Biochemist: A tryptophan sits among acidic side chains on the strands of our target, an adhesin from Brevibacillus. What does a nanobody need to grip that surface?

The target sequence is MEIHQHDQLMAVMEKEFRGQAAEIQFTQWDSDGEDEEVTQFRGELIDVRLSDNEFGEKDLQLSFAVDGDQVVDILMEIPADEEDLAAFADGRLSIFGTEAEIVLKR

The starting nanobody is EVQLVESGGGLVQPGGSLRLSCAASGFSFSAYEMSWVRQAPGKGLEWIGRIAHADRKSYNPSLQSLVTISRDNSKNTLYLQMNSLRAEDTATYYCARGDIPEIDYDYWGQGTTVTVSS

Predicted complex (target, then binder):
């Protein structure tokens, strides 16, 4: 399922991942598309927030519970244009940011 | 059933060009990072490059000037364009699907053979 709308993305995260253990891969790159940094962990999605930012795009904040008593916060910029935001199939959600990508797999 | 099927291999003269295709089925193609890998006769696997979402690409530095990876998500097809081919480019060429963790490939095609010979 291709996700083209911000409210659809938020609904999928709430319905399919909120309170669910998942494998997380967060990939970040520079503006040239080089020098990727990859962060991997297992966690439970406990909060999702979307807001406008000063650059005309949106900030997506995901909070994960890790090891039961620690929280990992992921902040990434996603496009304000509702086109090609994410893909969801078979328990795997990919979110396509402007300089990062996150995969949740439950 | 996930399937990857390479095609477009064959005999080509040195200095020639060739475009390989990888037809994908059984999964959400656009959501996955895809790679090309080759194996020359009697040699190990050599990574050629990969393409992620929004055509974000990286290549083996030794091949970067000779190859171009592209994808057409409407056709579920991955492409490898090769130019200025030499005898050392003779190999079986495979496409592979990325998984988590990033560097693991969970599905591979059967390969298509390219022979560069006078």
């Amino acid at each position: 399922m291709e996700i083209h709308q911000h409210d659809q993305l938020m609904a999928v995260m709430e319905k399919e991942f909120r309170g669910q253990a998942a494998e997380i891969q967060f990939t970040q790159w520079d503006s040239d598309g080089e020098d990727e940094e990859v962060t991997q962990f297992r966690g439970e999605l406990i909060d999702v927030r979307l807001s406008d930012n000063e650059f005309g795009e949106k900030d997506l904040q995901l909070s994960f519970a890790v090891d039961g008593d620690q929280v990992v916060d992921i902040l990434m910029e996603i496009p304000a244009d509702e086109e090609d935001l994410a893909a969801f199939a078979d328990g795997r959600l990919s979110i396509f940011g402007t300089e990062a990508e996150i995969v949740l797999k439950r | 059933e996930v399937q990857l099927v390479e095609s477009g291999g064959g005999l080509v003269q040195p200095g020639g060009s060739l475009r390989l295709s990888c037809a994908a089925s059984g999964f959400s193609f656009s959501a996955y990072e895809m790679s090309w890998v080759r194996q020359a006769p009697g040699k190990g696997l050599e990574w050629i490059g990969r393409i992620a979402h929004a055509d974000r690409k990286s290549y083996n530095p030794s091949l970067q000037s000779l190859v171009t990876i592209s994808r057409d998500n409407s056709k579920n097809t991955l492409y490898l364009q090769m130019n200025s081919l030499r005898a050392e480019d003779t190999a079986t060429y495979y496409c592979a699907r990325g998984d988590i963790p990033e560097i693991d490939y969970d599905y591979w095609g059967q390969g298509t053979t390219v022979t560069v010979s006078s």

Structural biologist: The structures are modeled, so every binding effect is a prediction rather than a measurement. Numbering each chain sequentially, that tryptophan is the target's Trp29. The nanobody's CDR2 lies against it, while CDR1 reaches the target's Arg92 and CDR3 its Lys105.

Biochemist: Is the Arg50Tyr and Glu102Pro mutant a poorer binder than our starting baseline?

Structural biologist: Yes, it is predicted to be poorer. Arg50 in CDR2 forms a salt bridge with target Glu36, which tyrosine cannot replace, while Glu102 in CDR3 only grazes the target. The mutant has no reliable pose, and either edit could be responsible.

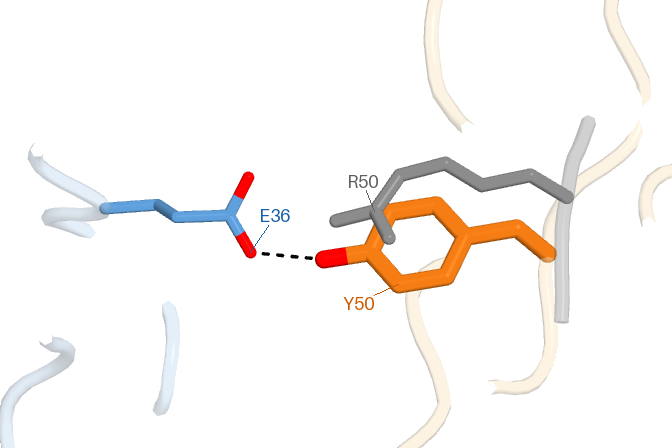
Arg50Tyr beside target Glu36, with the old side chain gray, the new one orange and target residues blue. The close-ups each come from a single predicted structure, whose polar contacts are dashed; only those that persist from model to model count as bonds in the text.

Biochemist: Do Arg50His and His53Tyr strengthen the hold?

Structural biologist: No, predicted binding gets weaker. His53 in CDR2 hydrogen-bonds to target Asp84 and rests on Phe96. The new side chains cannot be placed confidently, but a mostly neutral histidine probably replaces Arg50 poorly.

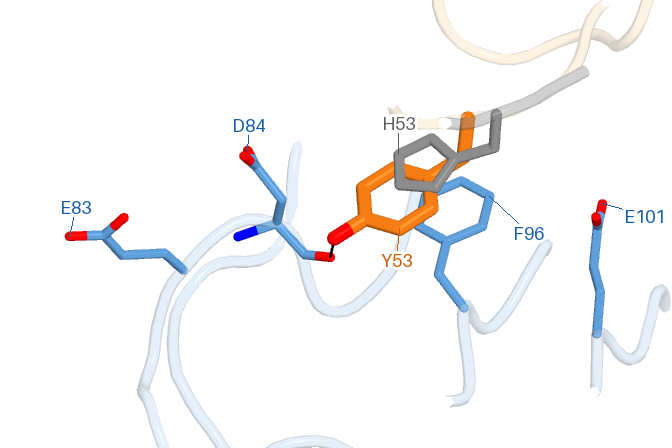
His53Tyr with target Asp84, Phe96 and Glu101.

Biochemist: What do Ser30Lys and Glu102Ser do to affinity?

Structural biologist: They raise predicted affinity greatly, and both enter the baseline. Ser30 in CDR1 only brushes target Glu2, whereas lysine forms salt bridges with Glu2 and Asp84. Ser102 stays peripheral, and the binder's Asp99 gains a bridge to target Arg92. Better charge pairing is a plausible cause, though neither edit is isolated.

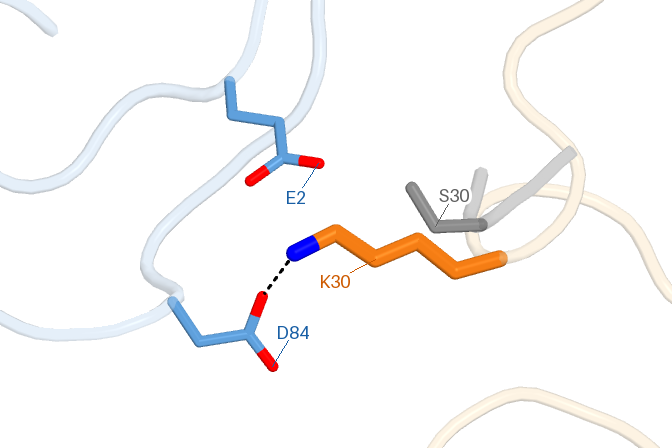
Ser30Lys with target Glu2 and Asp84.

Biochemist: Is Asp99Leu better, worse or the same as that baseline?

Structural biologist: Far worse in the prediction, with no dependable pose. Asp99 in CDR3 pairs with the target's Arg92 and Lys105. Leucine offers those positive charges no partner, which likely explains the loss.

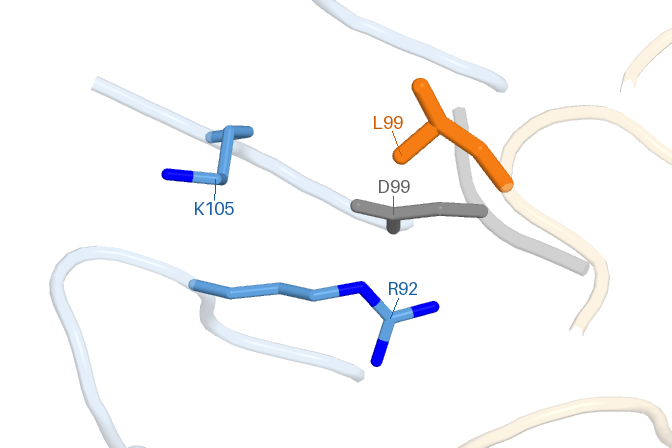
Asp99Leu with target Arg92 and Lys105.

Biochemist: Does His53Arg with Asp99Leu outperform the baseline?

Structural biologist: No, it is predicted to underperform badly. It replaces the histidine that bonds to target Asp84, and no convincing complex emerges. Asp99Leu is very damaging alone, so this says little about arginine.

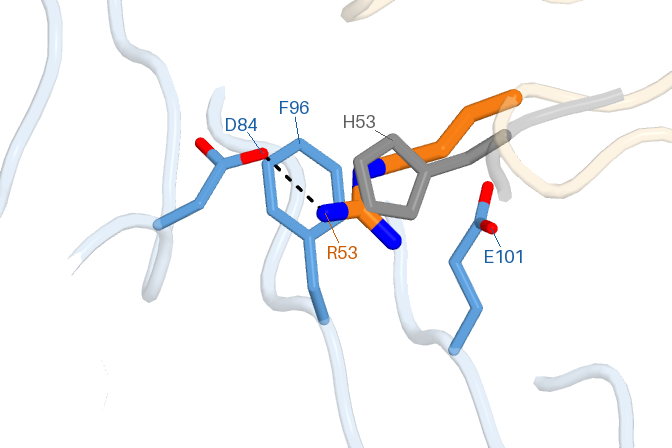
His53Arg with target Asp84, Phe96 and Glu101.

Biochemist: Would Ser28Asp and Tyr32Leu compromise the hold?

Structural biologist: Yes, severely, by the prediction. In CDR1, Ser28 skims target Ala87 and Tyr32 lies against target Arg92. An aromatic face may suit arginine's flat charged group better than leucine does, but the mutant's pose is uncertain and the added acid could also matter.

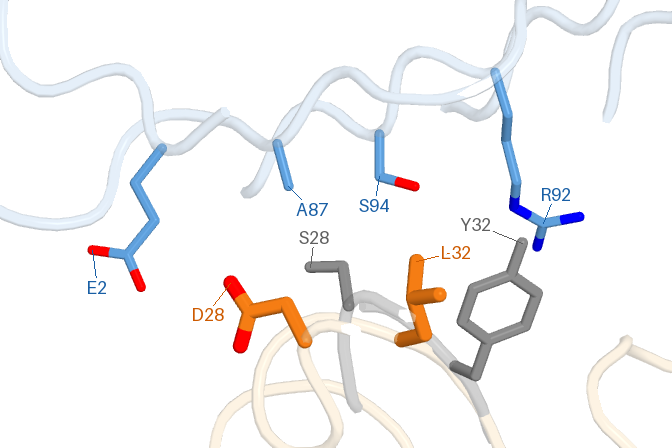
Tyr32Leu and Ser28Asp with target Glu2, Ala87, Arg92 and Ser94.

Biochemist: Is the Arg56Phe and Asp99Tyr mutant a poorer binder?

Structural biologist: Yes, it is computed to be far poorer. Arg56 in CDR2 lies on target Trp29 and bridges to Glu36 and Glu101, while Asp99 serves the basic patch. Both edits remove a complementary charge, which may be why no clear binding mode appears.

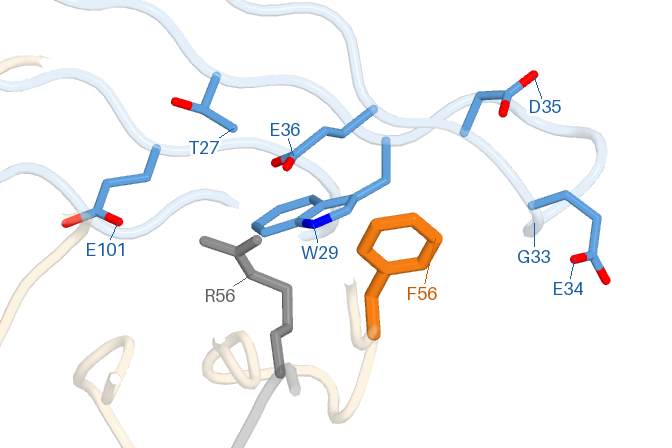
Arg56Phe with target Trp29, Glu36 and Glu101.

Biochemist: Does His53Phe strengthen binding?

Structural biologist: Yes, predicted binding strengthens, and the edit joins the baseline. The hydrogen bond to target Asp84 goes, but phenylalanine keeps the contact with Phe96 and adds Trp29 and Glu101. A nonpolar ring seems to suit these aromatic neighbors. The binder's Lys30 leaves target Glu2 and, with binder Ala31, settles on Phe96, while binder Ala54 meets Trp29.

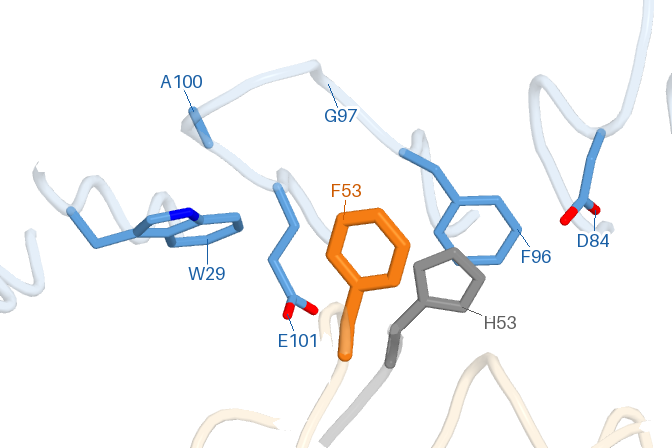
His53Phe with target Trp29, Asp84, Phe96 and Glu101.

Biochemist: What do Ser28Asp and Ile100Arg do to affinity?

Structural biologist: They lower predicted affinity sharply. Ser28 is marginal to the interface, but Ile100 in CDR3 nestles against target Glu23, Gln25, Val103 and Lys105. Arginine may be too long and polar there, though without a trustworthy pose or separate edits that remains a guess.

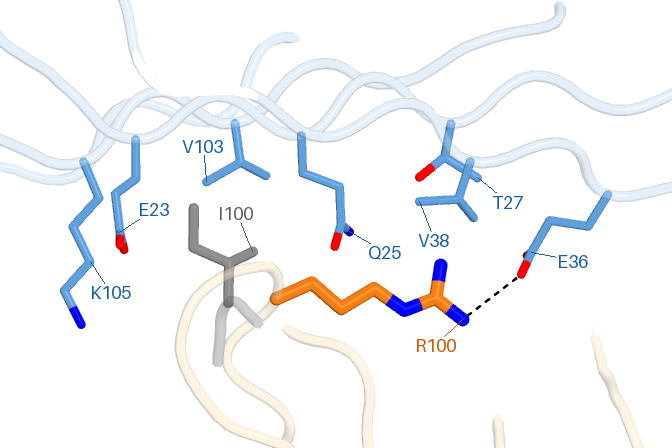
Ile100Arg with target Glu23, Gln25, Val103 and Lys105.

Biochemist: Is Ala31Gln with Ile100His better, worse or the same?

Structural biologist: Much worse, as modeled, and its placement is unresolved. Ala31 in CDR1 touches target Phe96 and hydrogen-bonds through its backbone to Arg92. Glutamine might crowd that close approach, and histidine might fit isoleucine's niche poorly.

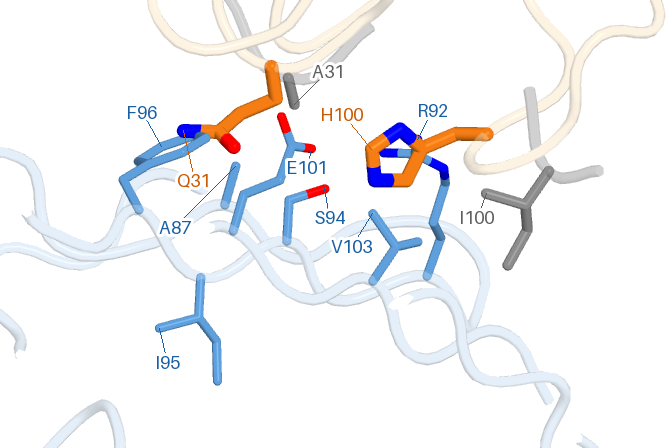
Ile100His and Ala31Gln laid onto the earlier design's pose, with target Arg92, Phe96 and Val103.

Biochemist: Does Phe29Ile with Phe53His outperform the baseline?

Structural biologist: No, it is predicted to underperform. His53 keeps the packing against target Trp29, Phe96 and Glu101 and bonds to Gly97's backbone. Binder Lys30 regains target Glu2, and Ala31 bonds to target Ser94, so the contacts don't explain the drop. It agrees with the earlier preference for Phe53, but Phe29Ile could also alter CDR1's shape, although neither residue there steadily touches the target.

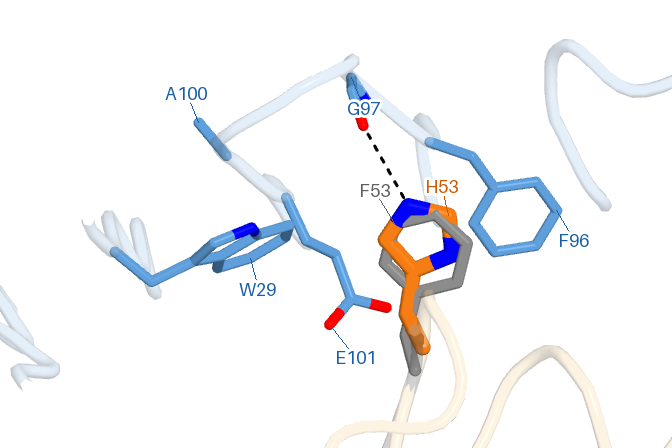
Phe53His with target Trp29, Phe96, Gly97 and Glu101.

Biochemist: Would Pro101Lys compromise the hold?

Structural biologist: Yes, the hold is expected to loosen. Pro101 in CDR3 grazes target Gln25 and Gln40, and lysine makes equally faint contact with Glu23 and Gln40. Those contacts offer no clear reason.

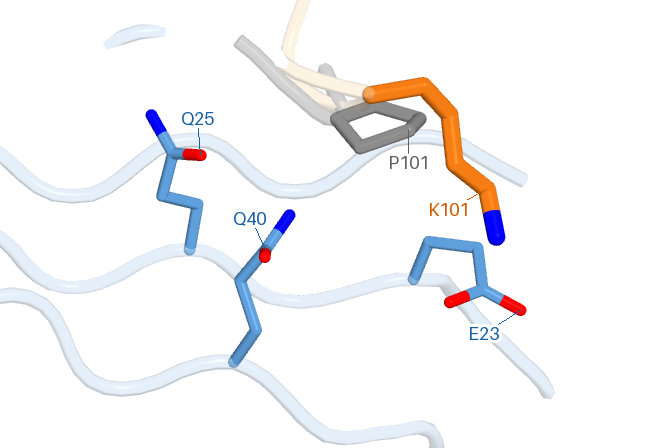
Pro101Lys with target Glu23, Gln25 and Gln40.

Biochemist: Is Arg56Phe alone a poorer binder?

Structural biologist: Yes, far poorer in the prediction, with no settled pose. A ring could in principle cover target Trp29, but it cannot pair with Glu36 and Glu101, so arginine's charge appears important.

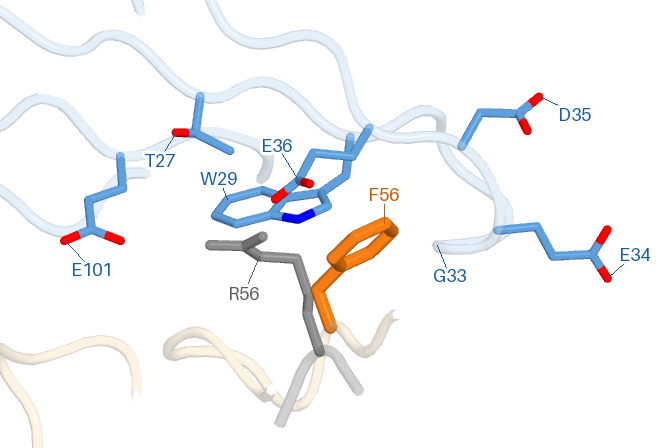
Arg56Phe with target Trp29, Glu36 and Glu101.

Biochemist: Do Lys30Tyr and Ile100Val strengthen binding?

Structural biologist: No, computed binding gets much weaker, and the arrangement is uncertain. Tyrosine cannot keep Lys30's salt bridge to target Asp84, and the shorter valine may underfill the space by target Val103. Their effects cannot be separated.

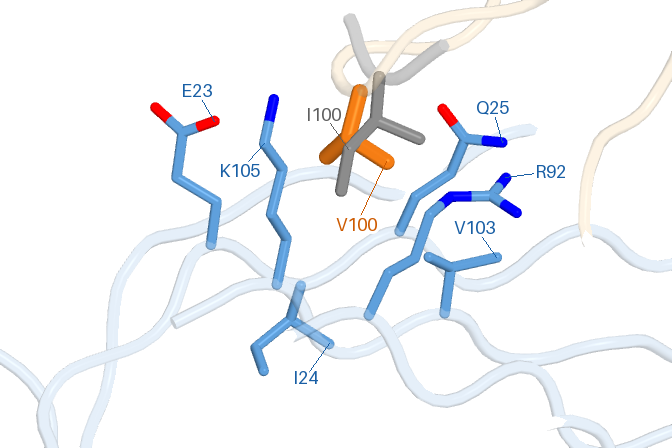
Ile100Val with target Glu23, Gln25, Val103 and Lys105.

Biochemist: What do Arg56Phe and Ser102Leu do to affinity?

Structural biologist: They lower predicted affinity steeply. Here Phe56 does lie against target Trp29, Gly33, Asp35 and Glu36, and Leu102 makes fuller contact with target Gln25 than serine does. However, arginine's salt bridges are gone, and the binder's Glu33 comes close to the like-charged target Glu36. Packing apparently cannot replace charge pairing here.

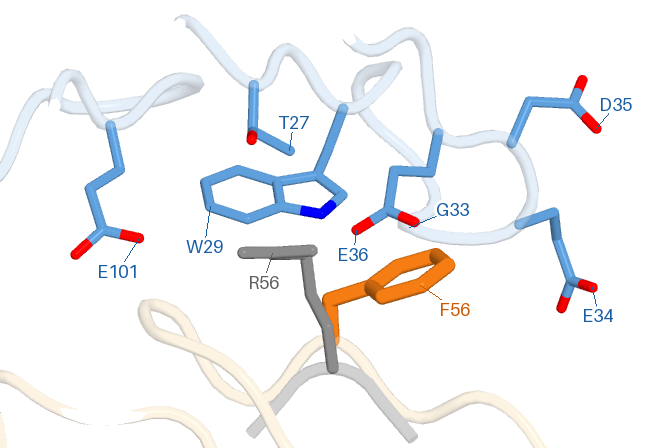
Arg56Phe with target Trp29, Gly33, Asp35 and Glu36.

Biochemist: Is Ser58Lys with Pro101Gly better, worse or the same?

Structural biologist: Better, by the prediction, and both edits are kept. Ser58 in CDR2 has no lasting target contact, whereas lysine reaches Glu36 to form a salt bridge. Gly101 only brushes target Gln40. The added charge may help, as may a more flexible CDR3, but neither is tested alone.

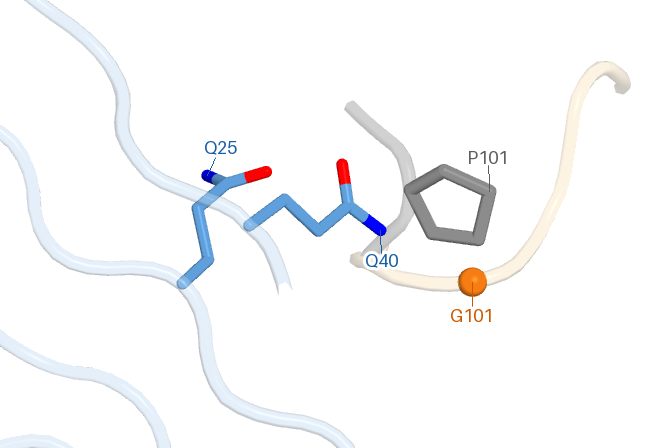
Pro101Gly with target Gln25 and Gln40.

Biochemist: Which design comes out best overall?

Structural biologist: The one carrying Ser30Lys, His53Phe, Ser58Lys, Pro101Gly and Glu102Ser. It is predicted to bind far better than the start, with a confidently modeled interface.

Its sequence is EVQLVESGGGLVQPGGSLRLSCAASGFSFKAYEMSWVRQAPGKGLEWIGRIAFADRKKYNPSLQSLVTISRDNSKNTLYLQMNSLRAEDTATYYCARGDIGSIDYDYWGQGTTVTVSS

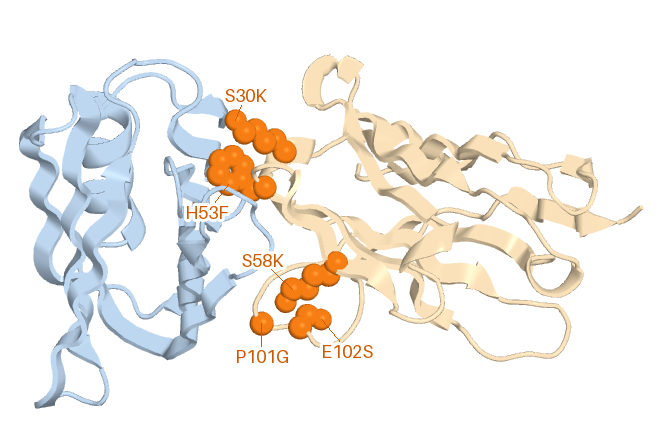
The final complex, with the target pale blue, the binder pale orange and side chains that differ from the start as orange spheres.

Biochemist: So what does this target want from a binder?

Structural biologist: The predictions favor matched charges around an aromatic center. The binder's Arg50, Arg56 and Lys58 meet target Glu36, with Arg56 also reaching Glu101. Its Lys30 pairs with target Asp84, and its Asp99 with target Arg92 and Lys105.

For packing, they favor the binder's Phe53 against target Trp29 and Phe96, flanked by small alanines at 31 and 54. The best design also keeps Tyr32 on target Arg92 and Ile100 by target Val103, though those positions change only in paired edits.

Above all, the predictions argue against trading the charge at binder position 56 or 99 for a hydrophobic side chain. They also disfavor lysine at 101, so added positive charge seems best placed where it can reach an acidic partner.